Scientist: A loop cysteine sits amid the binding site on our target, a putative iron-sulfur cluster protein from Clostridia.

The target sequence is: MVKILFEKDLCLGCKTCELACAAAHSETKSLAGAIKENKISRLRIRTKGGKLKLEQCMLCTNPRCIAACPTGALSKDEESGIIKVNKMACTGCGLCEDACPFGAIELHTFPTMCDRCMHSGKPLCAMSCPTRALKVKIV

The starting design, a 68-residue minibinder, is: QIIQILKKYGYHHMRYKNKKKKKKALRLIIRHMLRIEKILQEEEISEKEMDKEVDKMFEELMKELDAQ

Backbone model:
Amino acid sequence: MVKILFEKDLCLGCKTCELACAAAHSETKSLAGAIKENKISRLRIRTKGGKLKLEQCMLCTNPRCIAACPTGALSKDEESGIIKVNKMACTGCGLCEDACPFGAIELHTFPTMCDRCMHSGKPLCAMSCPTRALKVKIV
Amino acid sequence: QIIQILKKYGYHHMRYKNKKKKKKALRLIIRHMLRIEKILQEEEISEKEMDKEVDKMFEELMKELDAQ
Repeated sequence: MVKILFEKDLCLGCKTCELACAAAHSETKSLAGAIKENKISRLRIRTKGGKLKLEQCMLCTNPRCIAACPTGALSKDEESGIIKVNKMACTGCGLCEDACPFGAIELHTFPTMCDRCMHSGKPLCAMSCPTRALKVKIV
Repeated sequence: QIIQILKKYGYHHMRYKNKKKKKKALRLIIRHMLRIEKILQEEEISEKEMDKEVDKMFEELMKELDAQ
């Protein structure tokens, strides 16, 4: 299971990690493509009360998003911990987005959240961070 | 282009107020963005070529920021 650790005191607030995430999920696999395709980043750096906060799926042990889903469309992959969406069962109601205390889910036809870059195995958000405020931990 | 992206997002969002620290961070950000781009495109770049591209982009960015 891949965990992402955030050290807010090291964070520059530059949002390079957001651009890297969007680029990794773009069709063209490029920074320019992420912008042109209007790709959504699956993590966000927010300022709340003057403090930087990471909004990203935490791979919760007891995910509130799953508990909130009325159709059972959301499930946790036992090996990776990634939250999966059964698109056949999802109604687009948004209850999972509201239930997540980390702001990690955005509804775009279907709920979208961090997949830990499973398709490449390279967590580009952490790799792009100039101060290593985002760190990868394999647990 | 990476420079245009940095002008809109990276530079304005940085928390550093010290110009020396900002310039160091910008150079490092450029390097990391170039590295990510090469990884995504499955392209290779030598460290010597990377150094040249980072220096070129950093100098161009500084000129554009100074012109504003």

Colleague: That cysteine is the target's C14, and the binder meets the surface around it with two helices and their connecting loop. All structures and binding changes here are computed predictions, not observations. Each variant is compared with the template, the best design so far, and only improvements carry forward.

Scientist: Might the L40E variant be expected to bind more poorly?

Colleague: Yes, far poorer binding is expected. L40, on the binder's second helix, nestles against target A23, A24, K29 and L124. Glutamate leaves no reliable bound arrangement, probably because burying a charge in this largely nonpolar patch is costly.

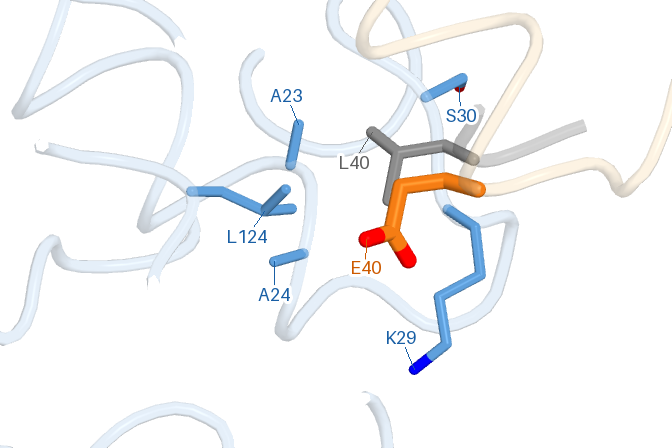
L40E near target A23, A24, K29 and L124, with the old side chain gray, the new one orange and target residues blue. Each close-up shows one of several predicted models, with close polar atoms joined by dashes; a bond that most other predictions lack is treated as absent in the text.

Scientist: How would L40D change the interaction?

Colleague: It should weaken it greatly. Again the binder cannot be placed with confidence. Aspartate likely brings the same charge problem, with little carbon surface to replace leucine's.

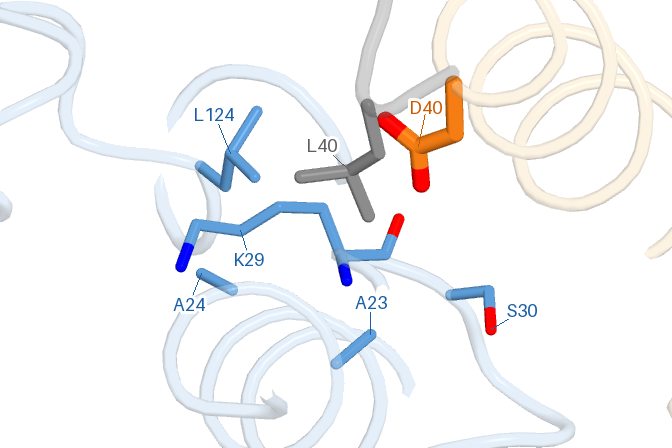
L40D beside target A23, A24, K29 and L124.

Scientist: I'm curious whether G10T leaves the target bound more firmly.

Colleague: Yes, more firmly, by prediction, so this becomes the template. G10 in the first helix only grazes target C14, whereas threonine rests against it. Filling that space may outweigh the hydrogen bond that binder R15 loses to target C11's backbone.

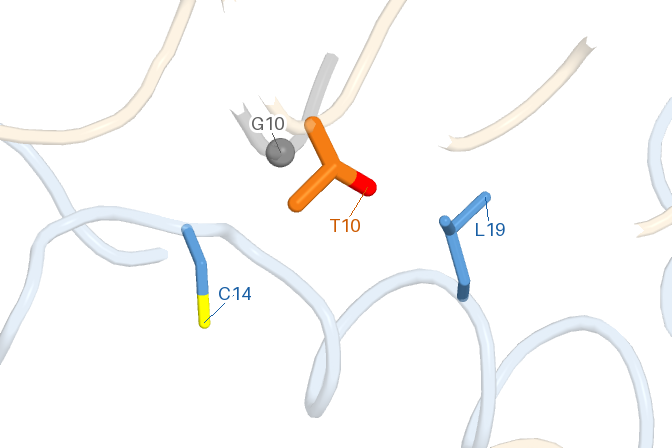
G10T beside target C14 and L19.

Scientist: What's your best estimate: does R15K strengthen, weaken or preserve binding?

Colleague: Preserves it, by this estimate, so arginine stays. In the binder's loop, lysine trades a hydrogen bond to target K8's backbone for bonds to those of D9 and C11, and contact with L52 for C11. Both residues touch target L12 and pair with it backbone to backbone, perhaps explaining the tie.

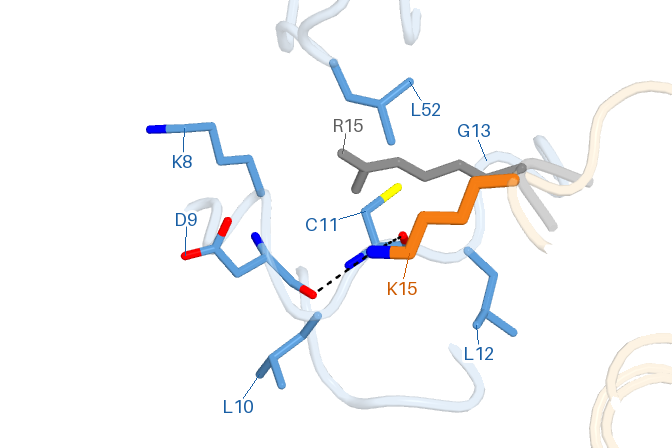
R15K among target K8, D9, C11, L12 and L52.

Scientist: Is I5K with T10N an upgrade?

Colleague: No, a predicted downgrade. In the first helix, I5 touches target L31 and I35, while lysine touches L19 and I35. Asparagine replaces threonine's packing with hydrogen bonds to target T16 and the C14 backbone. A charge among hydrophobic neighbors may hurt, but either mutation could be responsible.

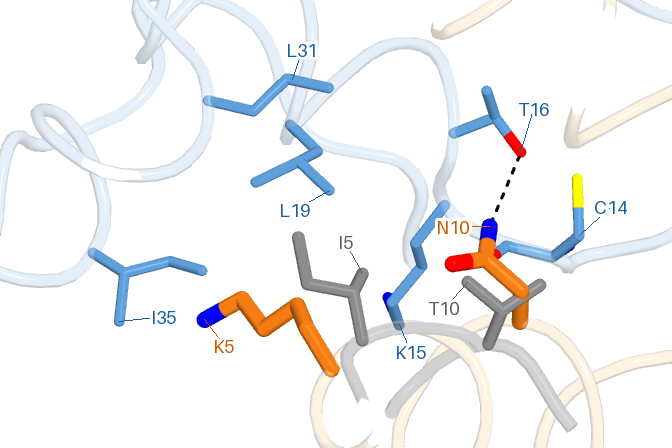
I5K and T10N with target C14, T16, L19, L31 and I35.

Scientist: Should we expect E37I to bind more poorly?

Colleague: Yes, poorer binding is expected. E37 in the second helix lies against target S30 and L31 and hydrogen-bonds to the L31 backbone. Isoleucine still touches L31, but its side chain cannot form that bond, and binder Q41 loses its bond to target K29. Those polar losses plausibly explain the decline.

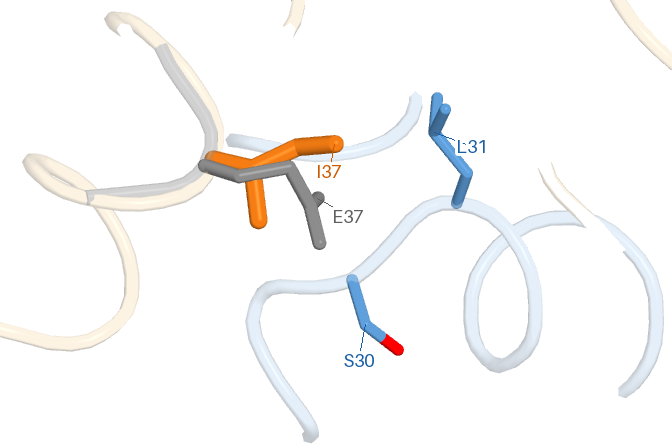
E37I beside target S30 and L31.

Scientist: How would A25Y with E37Y change the interaction?

Colleague: It should strengthen it, and both enter the template. On the second helix, A25 hardly reaches target L12, whereas tyrosine lies against L12 and T131. Binder Y37 gives up glutamate's backbone bond and merely brushes target S30. The added aromatic packing may outweigh that loss, though neither mutation is tested alone.

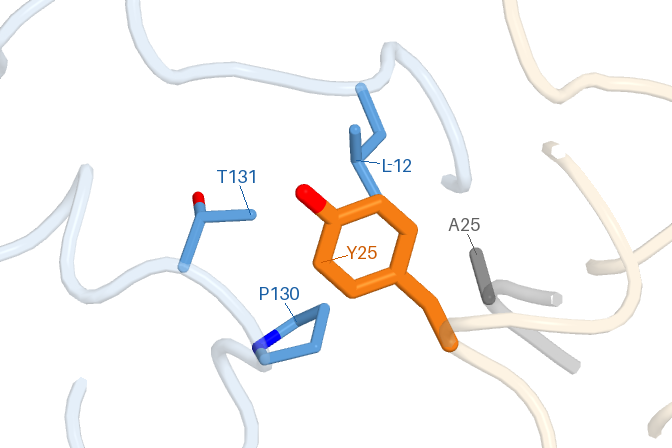
A25Y near target L12, P130 and T131.

Scientist: I'd appreciate your insight on whether H13Y with R15K holds the target more firmly.

Colleague: No, far less firmly, as modelled. H13 in the first helix touches target C14 and K15, and tyrosine keeps only the latter. The binder's new lysine retains arginine's backbone bonds but loses target G13 and L52. This pair alone cannot show which loss matters.

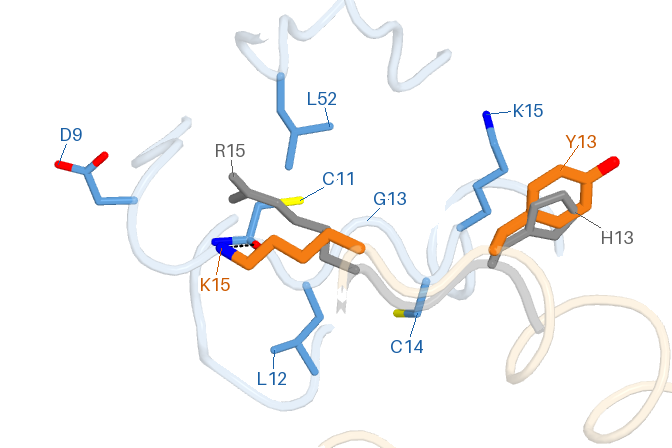
H13Y and R15K with target L12, G13, C14, K15 and L52.

Scientist: Could you estimate whether H13Y alone strengthens, weakens or preserves binding?

Colleague: Weakens it greatly, by this estimate, even without the lysine. Tyrosine again keeps target K15 and loses C14, while binder I2, R15 and H32 also shed contacts. The larger ring may fit poorly against this target loop and shift the binder.

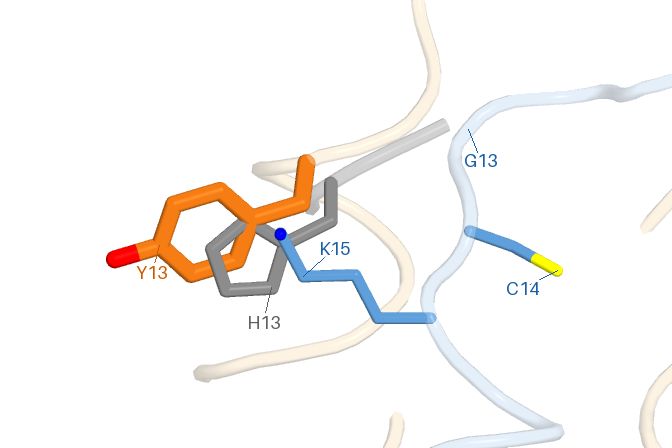
H13Y beside target G13, C14 and K15.

Scientist: Is Q41R an upgrade?

Colleague: No, a computed downgrade. Q41 on the second helix hydrogen-bonds to the backbone of target T28 and K29. Arginine loses those bonds and just skims target S30, suggesting that the shorter, neutral amide suits this loop better.

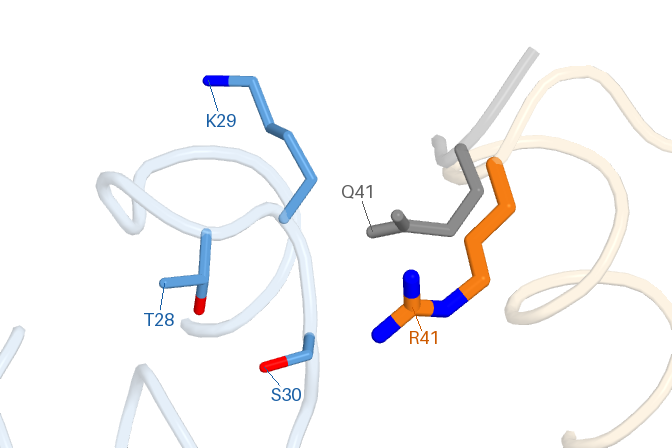
Q41R near target T28, K29 and S30.

Scientist: Might I29K with I36V bind more poorly?

Colleague: Yes, much poorer binding is expected, with no dependable placement of the binder. In the template's second helix, I29 touches target P130, and I36 meets target L124, M127 and S128. Adding charge at one position and trimming the other probably undermines this hydrophobic face, though their shares are unknown.

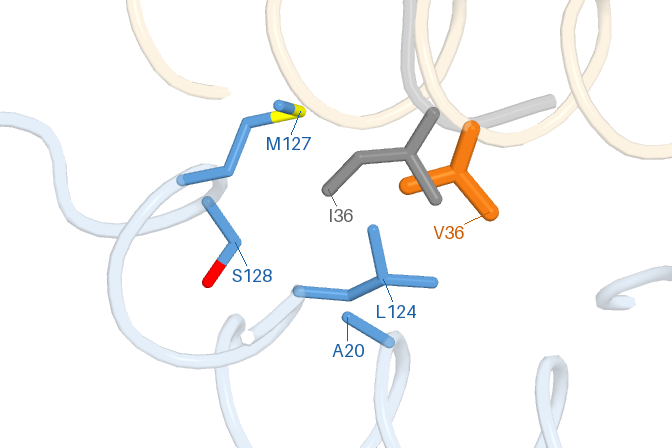
I36V, laid onto the earlier design's pose, with target A20, L124, M127 and S128.

Scientist: What would R35L with L40M do to the interaction?

Colleague: It should weaken it sharply. R35 on the second helix only grazes target M127, and leucine there makes no lasting contact. Methionine at 40 keeps target A23, K29 and L124 but loses A24. Its unbranched chain may fit less snugly, but these modest changes don't fully explain the drop or identify the mutation responsible.

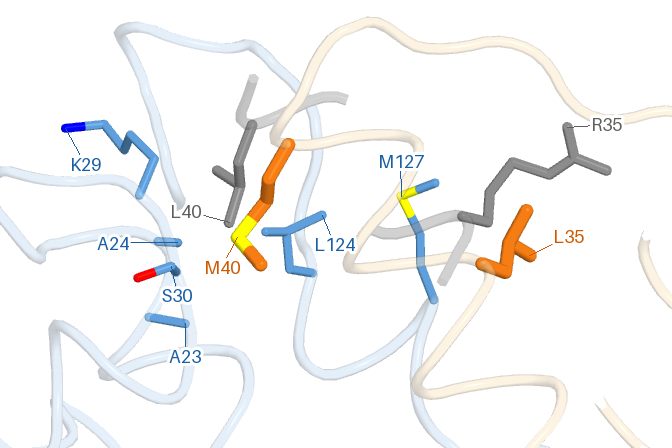
R35L and L40M with target A23, A24, L124 and M127.

Scientist: I wonder whether L6H with I29V leaves the target more firmly bound.

Colleague: No, far less firmly, by prediction. L6 in the first helix scarcely meets target L19, while histidine packs there and hydrogen-bonds to T16. Valine keeps target P130 and adds C14. However, binder I5 and Y9 both lose target L19, so the new contacts may displace more useful hydrophobic packing.

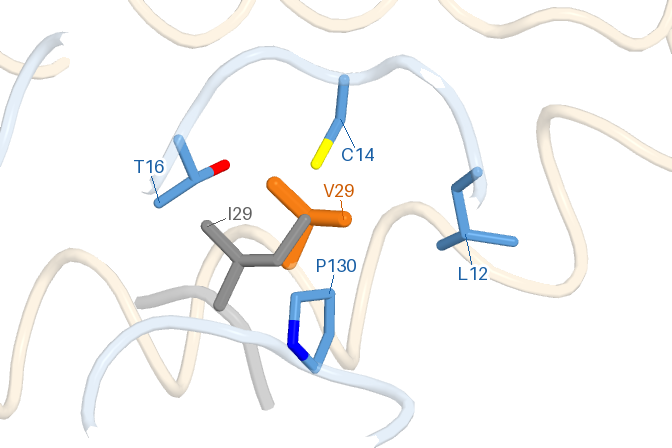
I29V among target L12, C14, T16 and P130.

Scientist: By your estimate, does R15K with Y37D strengthen, weaken or preserve binding?

Colleague: Strengthens, by this estimate, and both join the template. Where tyrosine only brushes target S30, aspartate restores packing against S30 and L31 and the L31 backbone bond. Lysine keeps target L12 and L52, loses G13 and adds a bond to D9's backbone. R15K alone is neutral in an earlier template, which hints at aspartate without isolating it.

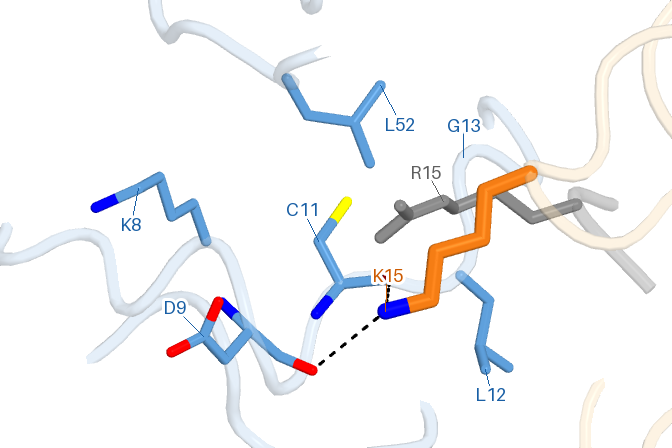
R15K with target D9, C11, L12, G13 and L52.

Scientist: Would I2L with I5K be an upgrade?

Colleague: No, an expected downgrade. Near the start of the first helix, leucine reaches target I35, where I2 has no stable contact. But I5 rests on target L19 and I35, and lysine holds neither. Both variants containing I5K fare worse, suggesting a hydrophobic preference, although each carries another mutation.

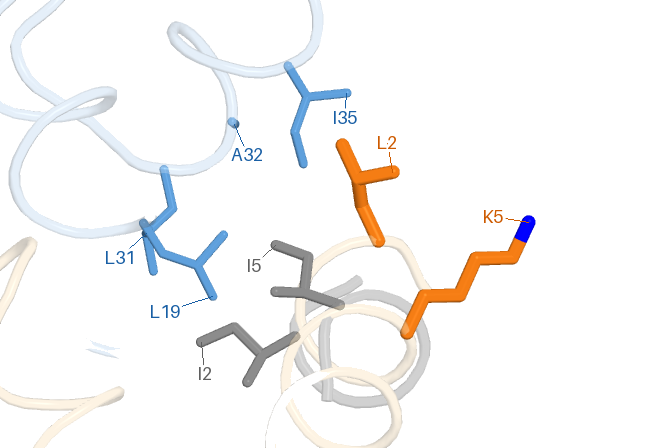
I2L and I5K near target L19, L31, A32 and I35.

Scientist: Might I29L be expected to bind more poorly?

Colleague: Yes, poorer binding is expected. Binder I29 now spans target L12, C14 and P130, and leucine loses L12. Some first-helix contacts disappear too. The side chains are the same size, so the position of the branch probably matters.

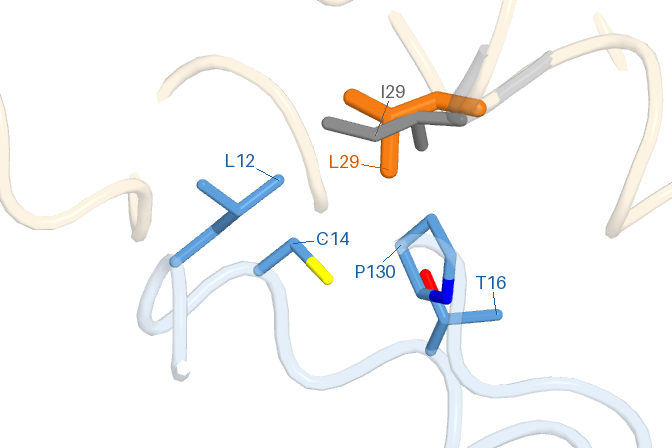
I29L among target L12, C14 and P130.

Scientist: How would Y9E with L28H change the interaction?

Colleague: It should weaken it. Y9 in the first helix covers target L19 and I35, whereas glutamate only skims target C14 and K15. On the second helix, histidine keeps leucine's contact with target P130 and adds a bond to its backbone. Losing the aromatic packing may outweigh that bond, but the effects aren't separated.

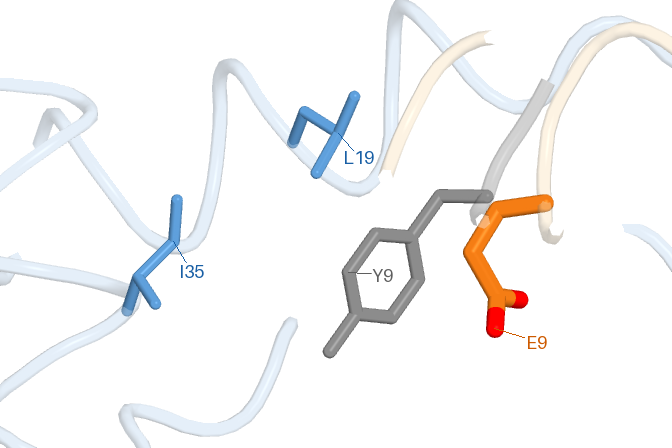
Y9E beside target L19 and I35.

Scientist: I'm curious whether Y9M with H13R grips the target more firmly.

Colleague: No, less firmly, as computed. Methionine also leaves target L19 and I35, so being nonpolar may not suffice at binder position 9. Arginine gives up histidine's contact with target K15 and hardly reaches G13. Either loss could account for the result.

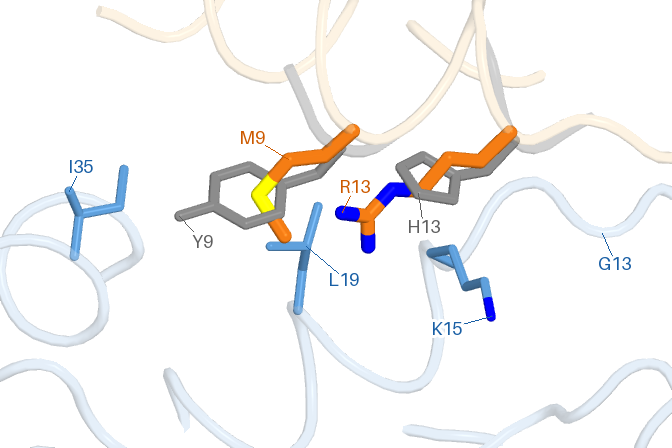
Y9M and H13R with target G13, K15, L19 and I35.

Scientist: Which design comes out best overall?

Colleague: The one carrying G10T, R15K, A25Y and E37D relative to the start. It is predicted to bind far better than the starting design, with a confidently modelled interface.

Its sequence is: QIIQILKKYTYHHMKYKNKKKKKKYLRLIIRHMLRIDKILQEEEISEKEMDKEVDKMFEELMKELDAQ

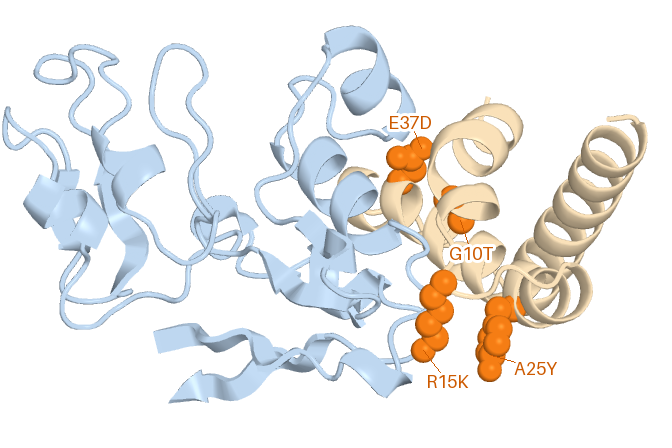
The whole final complex, with the target pale blue, the binder pale orange and side chains that differ from the start as orange spheres.

Scientist: So what does this target want from a binder?

Colleague: The predictions favor a hydrophobic face on the second helix: leucine at 40 against target A23, A24 and L124, isoleucine at 29 across target L12, C14 and P130, and probably isoleucine at 36 and tyrosine at 25. Nearby, they favor glutamine at 41 and, less certainly, aspartate at 37, both hydrogen-bonding to the target's backbone.

On the first helix, they favor threonine at 10 against target C14 and histidine at 13 against target K15. Paired mutations suggest keeping binder I5 and Y9 over target L19 and I35. In the binder's loop, either arginine or lysine suits position 15.

They disfavor acidic residues at 40, tyrosine at 13, leucine at 29, isoleucine at 37 and arginine at 41, and probably charges at 5, 9 or 29. Variants that gain hydrogen bonds while giving up established hydrophobic packing tend to fare worse in these predictions.